Reading a nanobody interface through its substitutions

The target is an immunoglobulin domain-containing protein from Otophysi, a group of bony fishes, and the sequence here may be just one domain of it. The site is a surface of beta strands with a neighboring loop, where hydrophobic side chains lie alongside several lysines.

Target sequence: MKILLIFTLCLISDGGASKKVTGYSGGGVLIKCKYDTEYREKQKYFCKGSVPGCSDQIKTGAKNEWINSGRFSLFDDTKSAEFSVMIRELTVEDTGTYHCGVDISWGNDIYTPVELKVKEGE

Starting nanobody (VHH): QVQLQESGGGLVQAGGSLRLSCTTSGRTSSLYILSWFRQAPGEEREFVGAIFVSSGSAYYADSVKGRFTISRDNAKNTFYLQMNSLKTEDTAVYYCAAFALDDDSDPETFRLYWGQGTQVTVSS

In silico complex, binder last:
């Protein structure tokens, strides 16, 4: 089928389209997502698509342990106030806009956009 | 640019122990996380455990907690997977992996590098 431009242009005008991560088919990447220390106890997640309505790929309230869900893993390092997201076994279909998310139960979530481009042949 | 080479795989009886080694070379100062994965026939590659280079803290998948231990010897640029109380379901090709900064990339992004894999077979 045609490879329709799977990149989702960030109409979000949030500047996220300019922050690009390159991966290679069959390979993987790890992305660090920093957050303010006041959000240590909040759930963290990594989702695909535009905001709002971004589709969760992995989400957890667990702290200081790796949580695995398919090709995704997440470790929330509360001492450093950052969480790490691993993505493994990349394919070109993984290209798109993603967000590091902090779940603010009583307010708007905090999002950090990530544009992932997966290239063939590496 | 990081290269990884596993060794120590082989055949072992259930209940036995085996230690795998992974030697790292190249730009080893860029290493952030060192990890072990495994892949059984017909299955996806599965996370086994990881160690953070700076703190030395190690973390494991639930399926191997209490049985497997990751350690490292910085002087030899080598890290290990000690596997105890092996079960037939631990049979797989084991891969060491590293997440390391790519040359002049964004410091918030690490690239995954793989070893070649070493076979572990646990017989009943």
């Amino acid at each position: 089928m045609k490879i329709l431009l799977i990149f989702t242009l960030c109409l979000i005008s949030d500047g996220g389209a300019s922050k690009k991560v390159t991966g290679y088919s069959g390979g993987g990447v790890l992305i660090k997502c920093k957050y303010d220390t006041e959000y240590r106890e909040k759930q963290k997640y990594f989702c695909k698509g535009s905001v709002p309505g971004c589709s969760d790929q992995i989400k957890t309230g667990a702290k200081n342990e790796w949580i695995n869900s398919g090709r995704f893993s997440l470790f929330d390092d509360t001492k450093s106030a950052e969480f790490s997201v691993m993505i493994r076994e990349l394919t070109v279909e993984d290209t798109g806009t993603y967000h590091c998310g902090v779940d603010i139960s009583w307010g708007n979530d905090i999002y950090t956009p990530v544009e992932l481009k997966v290239k063939e042949g590496e | 640019q990081v290269q990884l080479q596993e060794s120590g795989g082989g055949l072992v009886q259930a209940g036995g122990s085996l230690r795998l080694s992974c030697t790292t070379s190249g730009r080893t100062s860029s290493l952030y996380i060192l990890s072990w994965f495994r892949q059984a026939p017909g299955e996806e590659r599965e996370f086994v455990g990881a160690i953070f280079v700076s703190s030395g803290s190690a973390y494991y998948a639930d399926s191997v907690k209490g049985r497997f231990t990751i350690s490292r010897d910085n002087a030899k640029n080598t890290f290990y997977l000690q596997m105890n109380s092996l079960k037939t379901e631990d049979t797989a090709v084991y891969y060491c992996a590293a997440f390391a900064l790519d040359d002049d990339s964004d410091p918030e992004t690490f690239r995954l590098y793989w070893g070649q894999g070493t076979q572990v077979t646990v017989s009943s």

Every structure here is predicted, and every verdict on binding is computed from those structures rather than measured. Residues are numbered sequentially along each chain, without an antibody numbering scheme. All substitutions are in the nanobody, and each mutant is built on and compared with the running best, initially the starting design.

Is the prediction a gain, a loss or no change from Y59T? A loss. In CDR2, Y59 rests against the target's N64, W66 and F75. Threonine keeps a hydroxyl but is probably too short to reach that largely aromatic patch. The mutant cannot be placed reliably on the target, so its contacts are unknown, and tyrosine stays.

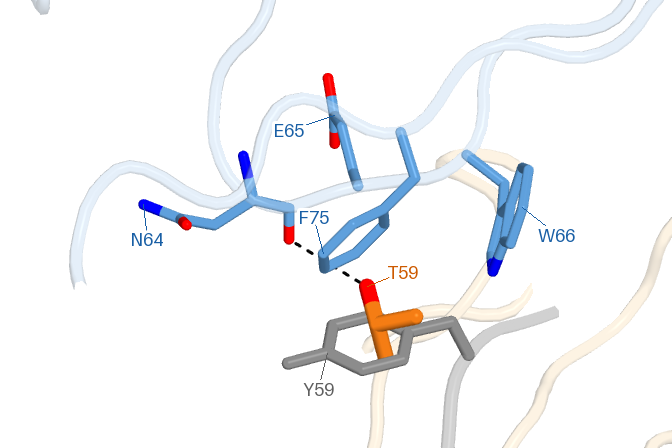
Y59T beside target residues N64, E65, W66 and F75, with the old side chain gray, the new one orange and the target's residues blue. Here and below, any dashes link polar atoms that lie close in one sampled model; the description keeps to bonds found in a majority of the models.

Which direction does predicted binding move with F99L? Sharply downward. F99, in CDR3, sits on a hydrophobic patch formed by the target's V29, L30 and M86. Leucine is also hydrophobic, yet the mutant has no dependable pose, leaving no new contacts to explain so large a drop. The substitution is set aside.

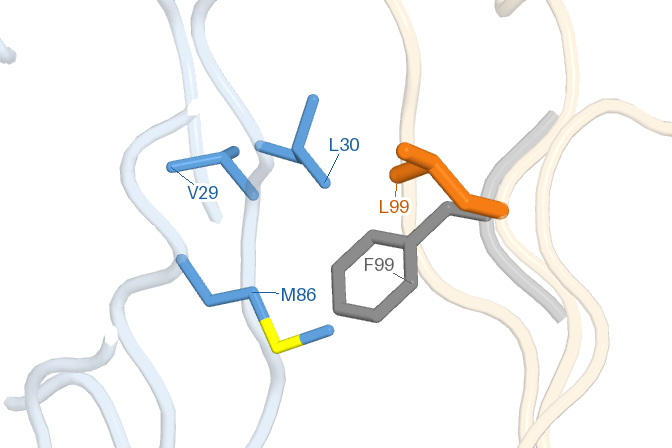
F99L, laid onto the earlier design's pose, with target residues V29, L30 and M86.

Suppose R111F were present. Would the nanobody be predicted to bind more poorly? Yes, much more poorly. R111 in CDR3 leans on the target's Y24. Another ring might seem a natural partner for tyrosine, but the model no longer settles on a binding arrangement. Perhaps rigid phenylalanine cannot fit where flexible arginine does.

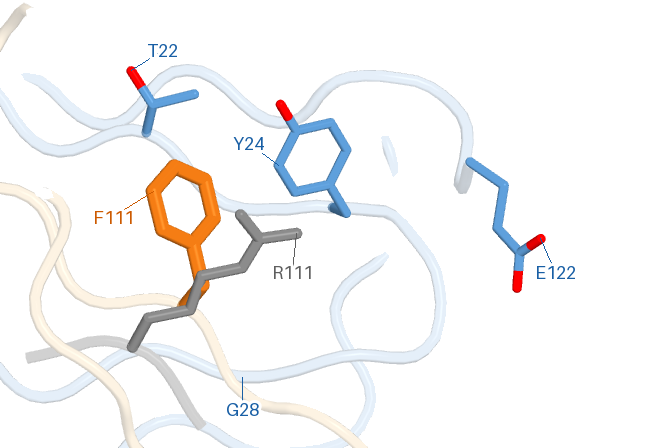
R111F near target residues T22, Y24, G28 and E122.

Do E108D and L112H together bring a predicted gain, a loss or no change? A large loss. These CDR3 residues hydrogen-bond backbone to backbone with the target, E108 with K32 and L112 with G28, and E108 also forms a salt bridge with the target's K34. Aspartate shortens the acid's reach, while histidine puts a polar ring where leucine lay against G28. Either could disturb the pairing, but the mutant's pose is uncertain and their effects cannot be separated.

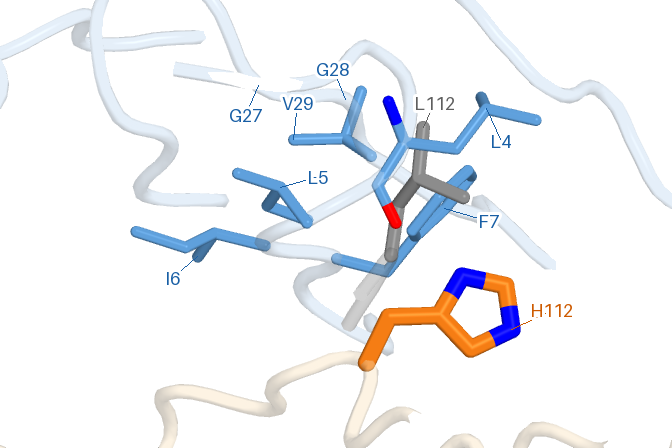
L112H with target residues L4 to F7 and G27 to V29.

Which way does modelled binding go with Y59T plus R111M? Downward. The pair removes the CDR2 ring from the target's W66 and F75 and the CDR3 charge from beside its Y24, and no trustworthy pose emerges. Y59T already loses on its own, so this says little about methionine at 111.

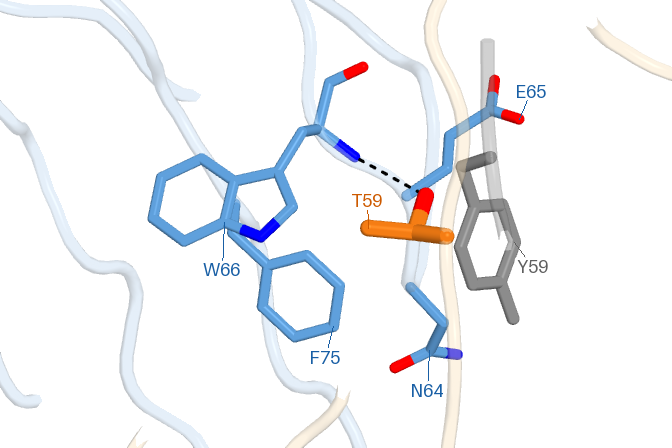
Y59T in the double mutant, with target residues N64, E65, W66 and F75.

With E108V and F110Q in place, would we expect a poorer binder? Yes, a poorer one. In CDR3, F110 lies against the target's L30 and K32 and bonds to the backbone of L30. Glutamine makes that side chain polar, while valine at 108 cannot form the salt bridge to the target's K34. Either is a plausible cost, though the complex is too uncertain to show which matters. The starting design remains the running best.

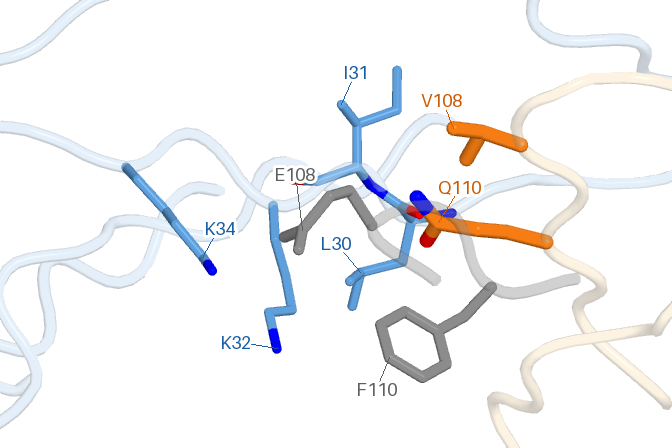
E108V and F110Q, laid onto the earlier design's pose, with target residues L30, I31, K32 and K34.

Gain, loss or no change in computed binding from R111L? A gain. Leucine keeps arginine's contact with the target's Y24, and elsewhere in CDR3, E108 picks up a salt bridge to the target's K32. Shedding a positive charge near a lysine-rich surface may help, but phenylalanine sheds it too and fares badly, so leucine's size and shape probably matter. R111L joins the running best.

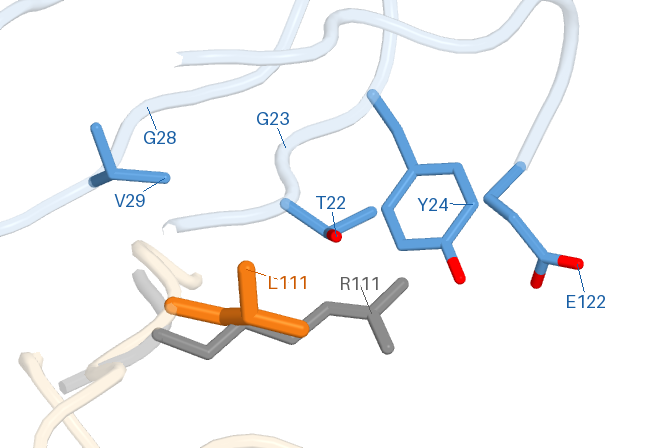
R111L among target residues T22, Y24, G28 and V29.

In which direction does S105Q move predicted binding? Upward. Serine at this CDR3 position has no lasting contact with the target. Glutamine reaches the target's T22, resting against it and hydrogen-bonding to its backbone. The longer polar side chain seems to span a gap that serine cannot, and S105Q is carried forward.

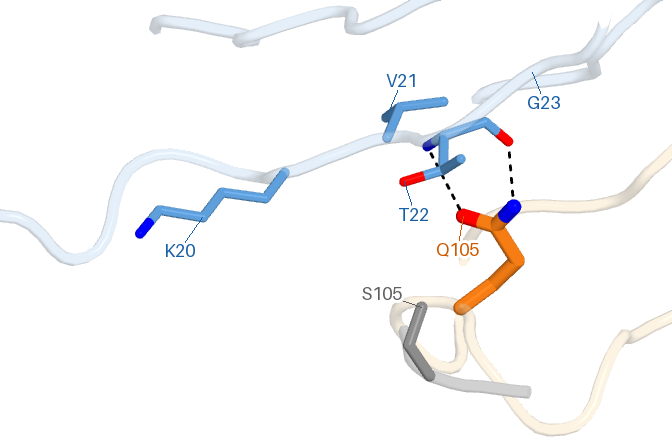
S105Q beside target residues K20, V21, T22 and G23.

Suppose I33L were added. Would the modelled binder become poorer? No, a far better one. This CDR1 residue touches the target's W66 both before and after, so the contacts alone do not explain the jump. Leucine branches one carbon farther from the backbone than isoleucine, which may let it sit more comfortably against the broad tryptophan ring. I33L is kept.

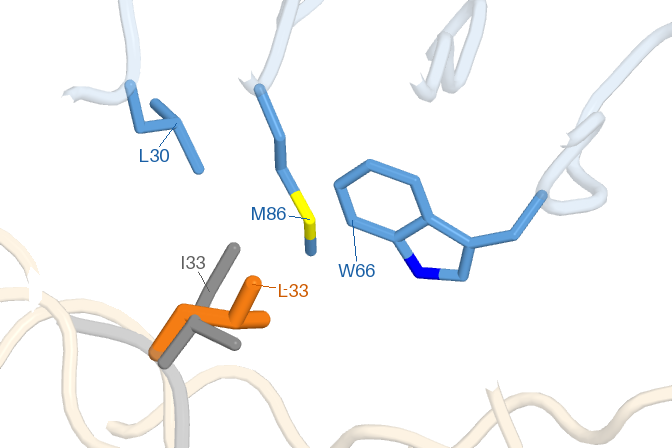
I33L with target residues L30, W66 and M86.

Is a gain, a loss or no change predicted from L101R with E108D? A gain. Both lie in CDR3, where position 101 makes no consistent target contact as either leucine or arginine. By now E108 forms salt bridges with the target's K19 and K34, and aspartate preserves these and the backbone bond to K32, while its packing shifts from K34 to K32. The shorter acid evidently fits among these lysines, but neither substitution can claim the improvement alone. Both enter the running best.

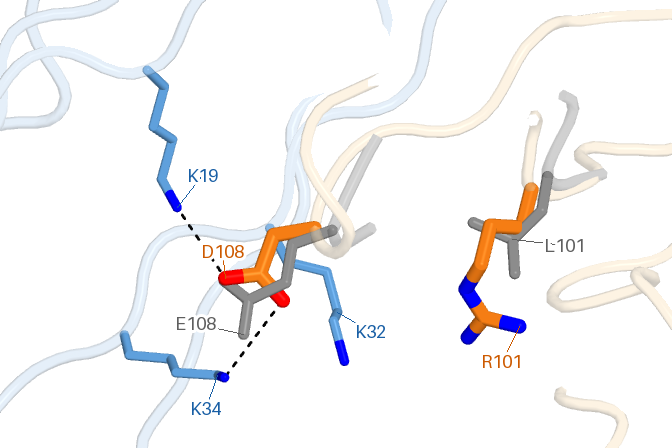
E108D and L101R with target residues K19, K32 and K34.

Where does computed binding move with F99S? Nowhere much; it stays about flat. Serine retains contact with the target's L30 but loses V29 and M86. Meanwhile the nanobody's F37 and L112 gain contact with M86, and L112 also meets the target's R88, which may compensate. F99L was tested on the starting design, so the contrast could reflect the intervening substitutions as well as the side chain. The running best keeps F99.

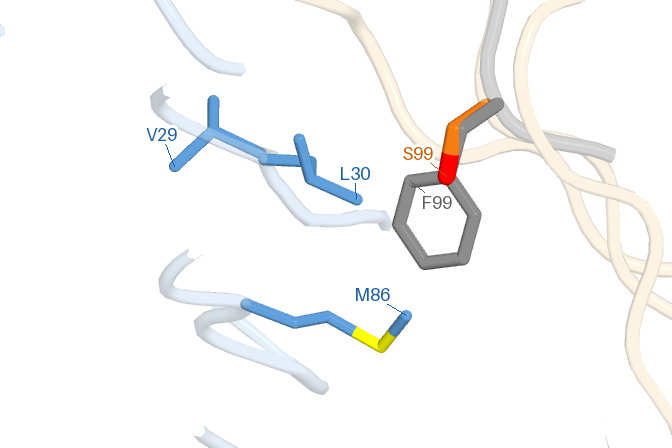
F99S facing target residues V29, L30 and M86.

If F99V and L111E were both present, would predicted binding be poorer? Yes. Valine, like serine, holds on to only L30 of the target's hydrophobic patch. L111 now just grazes the target around Y24 and G28, and glutamate does little more than bring a charge there. The nanobody's L112 and W114 gain contact with the target's R88, but its D106 loses its packing and salt bridge with K19. That loss may contribute, though it cannot be assigned to either substitution, and neither is kept.

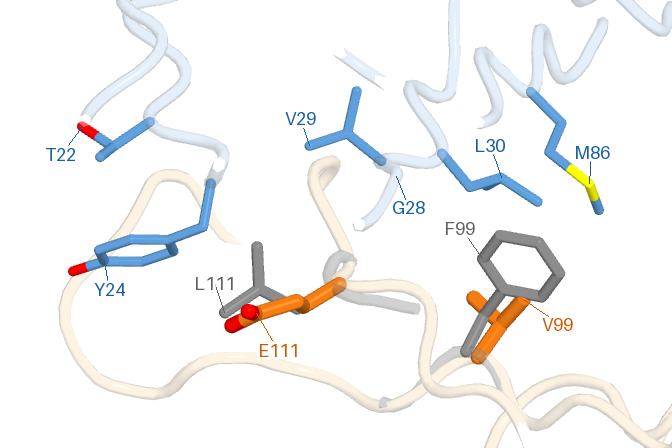
F99V and L111E with target residues T22, Y24, G28, V29, L30 and M86.

Gain, loss or no change in the model from D106F and D108L? A large loss. In the running best these CDR3 aspartates face the target's lysines, D106 pairing with K19 and D108 with K19 and K34. Hydrophobic replacements cannot make salt bridges, and the mutant finds no convincing placement. Lost charge pairing is the likely cause, with each position's share unknown.

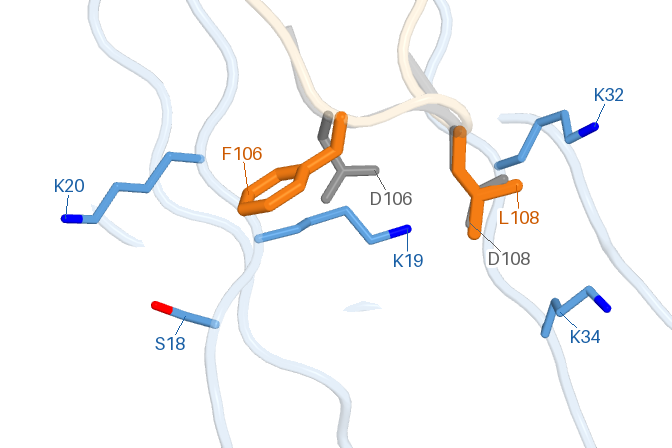
D106F and D108L near target residues K19, K20, K32 and K34.

Which direction is binding expected to move with F110L? Downward. Leucine preserves the backbone bond and packing with the target's L30 but no longer lies against K32. Nearby in CDR3, D106 loses its salt bridge to the target's K19, and T109 loses touch with I31. The larger ring appears to cover the lysine's hydrocarbon stem and help position the surrounding loop, and F110 stays.

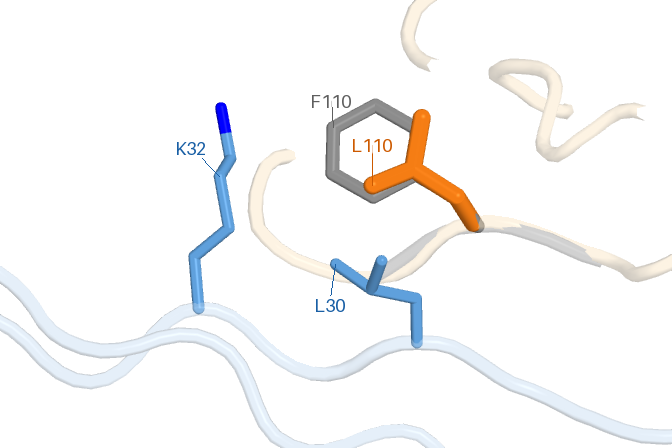
F110L beside target residues L30 and K32.

Suppose the nanobody carried A50R and F110D. Would it be a poorer binder in the prediction? Yes, a far poorer one. A50 in CDR2 only brushes the target's W66, and arginine could crowd that spot. Aspartate at 110 offers a charge to the target's K32 but removes the ring that covers L30. With no reliable pose and two simultaneous changes, both explanations remain tentative.

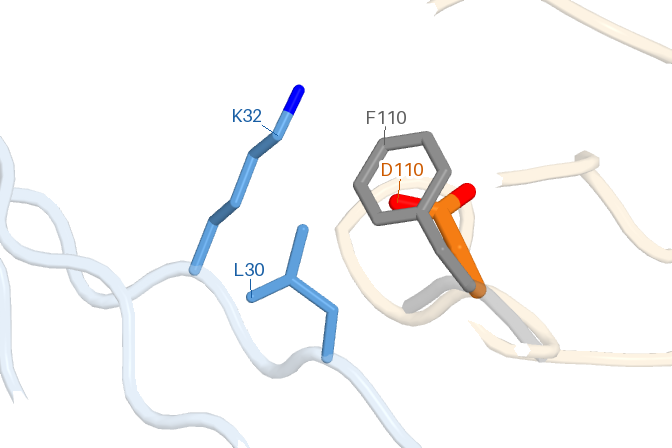
F110D with target residues L30 and K32.

The best design overall carries I33L, L101R, S105Q, E108D and R111L. It is predicted to bind far better than the start, and its interface is modelled with confidence.

Final sequence: QVQLQESGGGLVQAGGSLRLSCTTSGRTSSLYLLSWFRQAPGEEREFVGAIFVSSGSAYYADSVKGRFTISRDNAKNTFYLQMNSLKTEDTAVYYCAAFARDDDQDPDTFLLYWGQGTQVTVSS

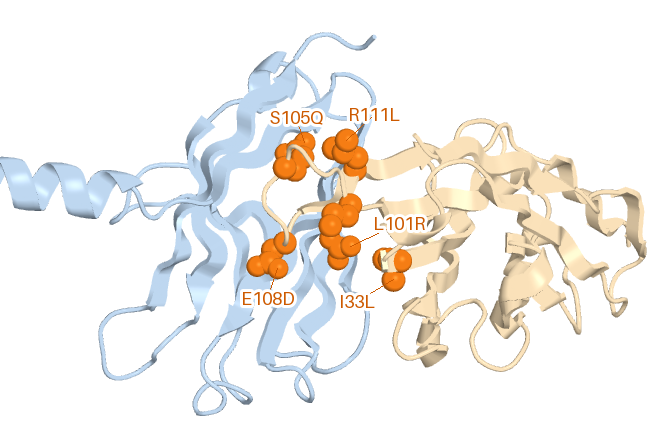
The whole final complex, with the target pale blue, the nanobody pale orange and the side chains that differ from the start as orange spheres.

Against this target, the predictions favor a CDR3 that pairs its backbone at positions 108, 110 and 112 with the target's K32, L30 and G28. They favor acids at 106 and 108 facing the target's K19 and K34, phenylalanine at 110 over L30 and K32, and glutamine at 105 to reach T22. Leucine does best of the residues tried at 111 and remains at 112. Around the target's W66 and F75, the preferred surface combines leucine at 33 with the nanobody's aromatic F47, F52 and Y59, although Y59 is the only one of those rings tested.

The predictions argue against threonine at 59, phenylalanine at 111 and a smaller side chain at 110, and against replacing the acids at 106 and 108 together with hydrophobic residues. Histidine at 112 and arginine at 50 are suspect only as members of losing pairs, just as arginine at 101 is supported only as part of a winning one. Position 99 tolerates serine in the improved design, but none of the replacements tried there is predicted to improve on phenylalanine over the target's V29, L30 and M86.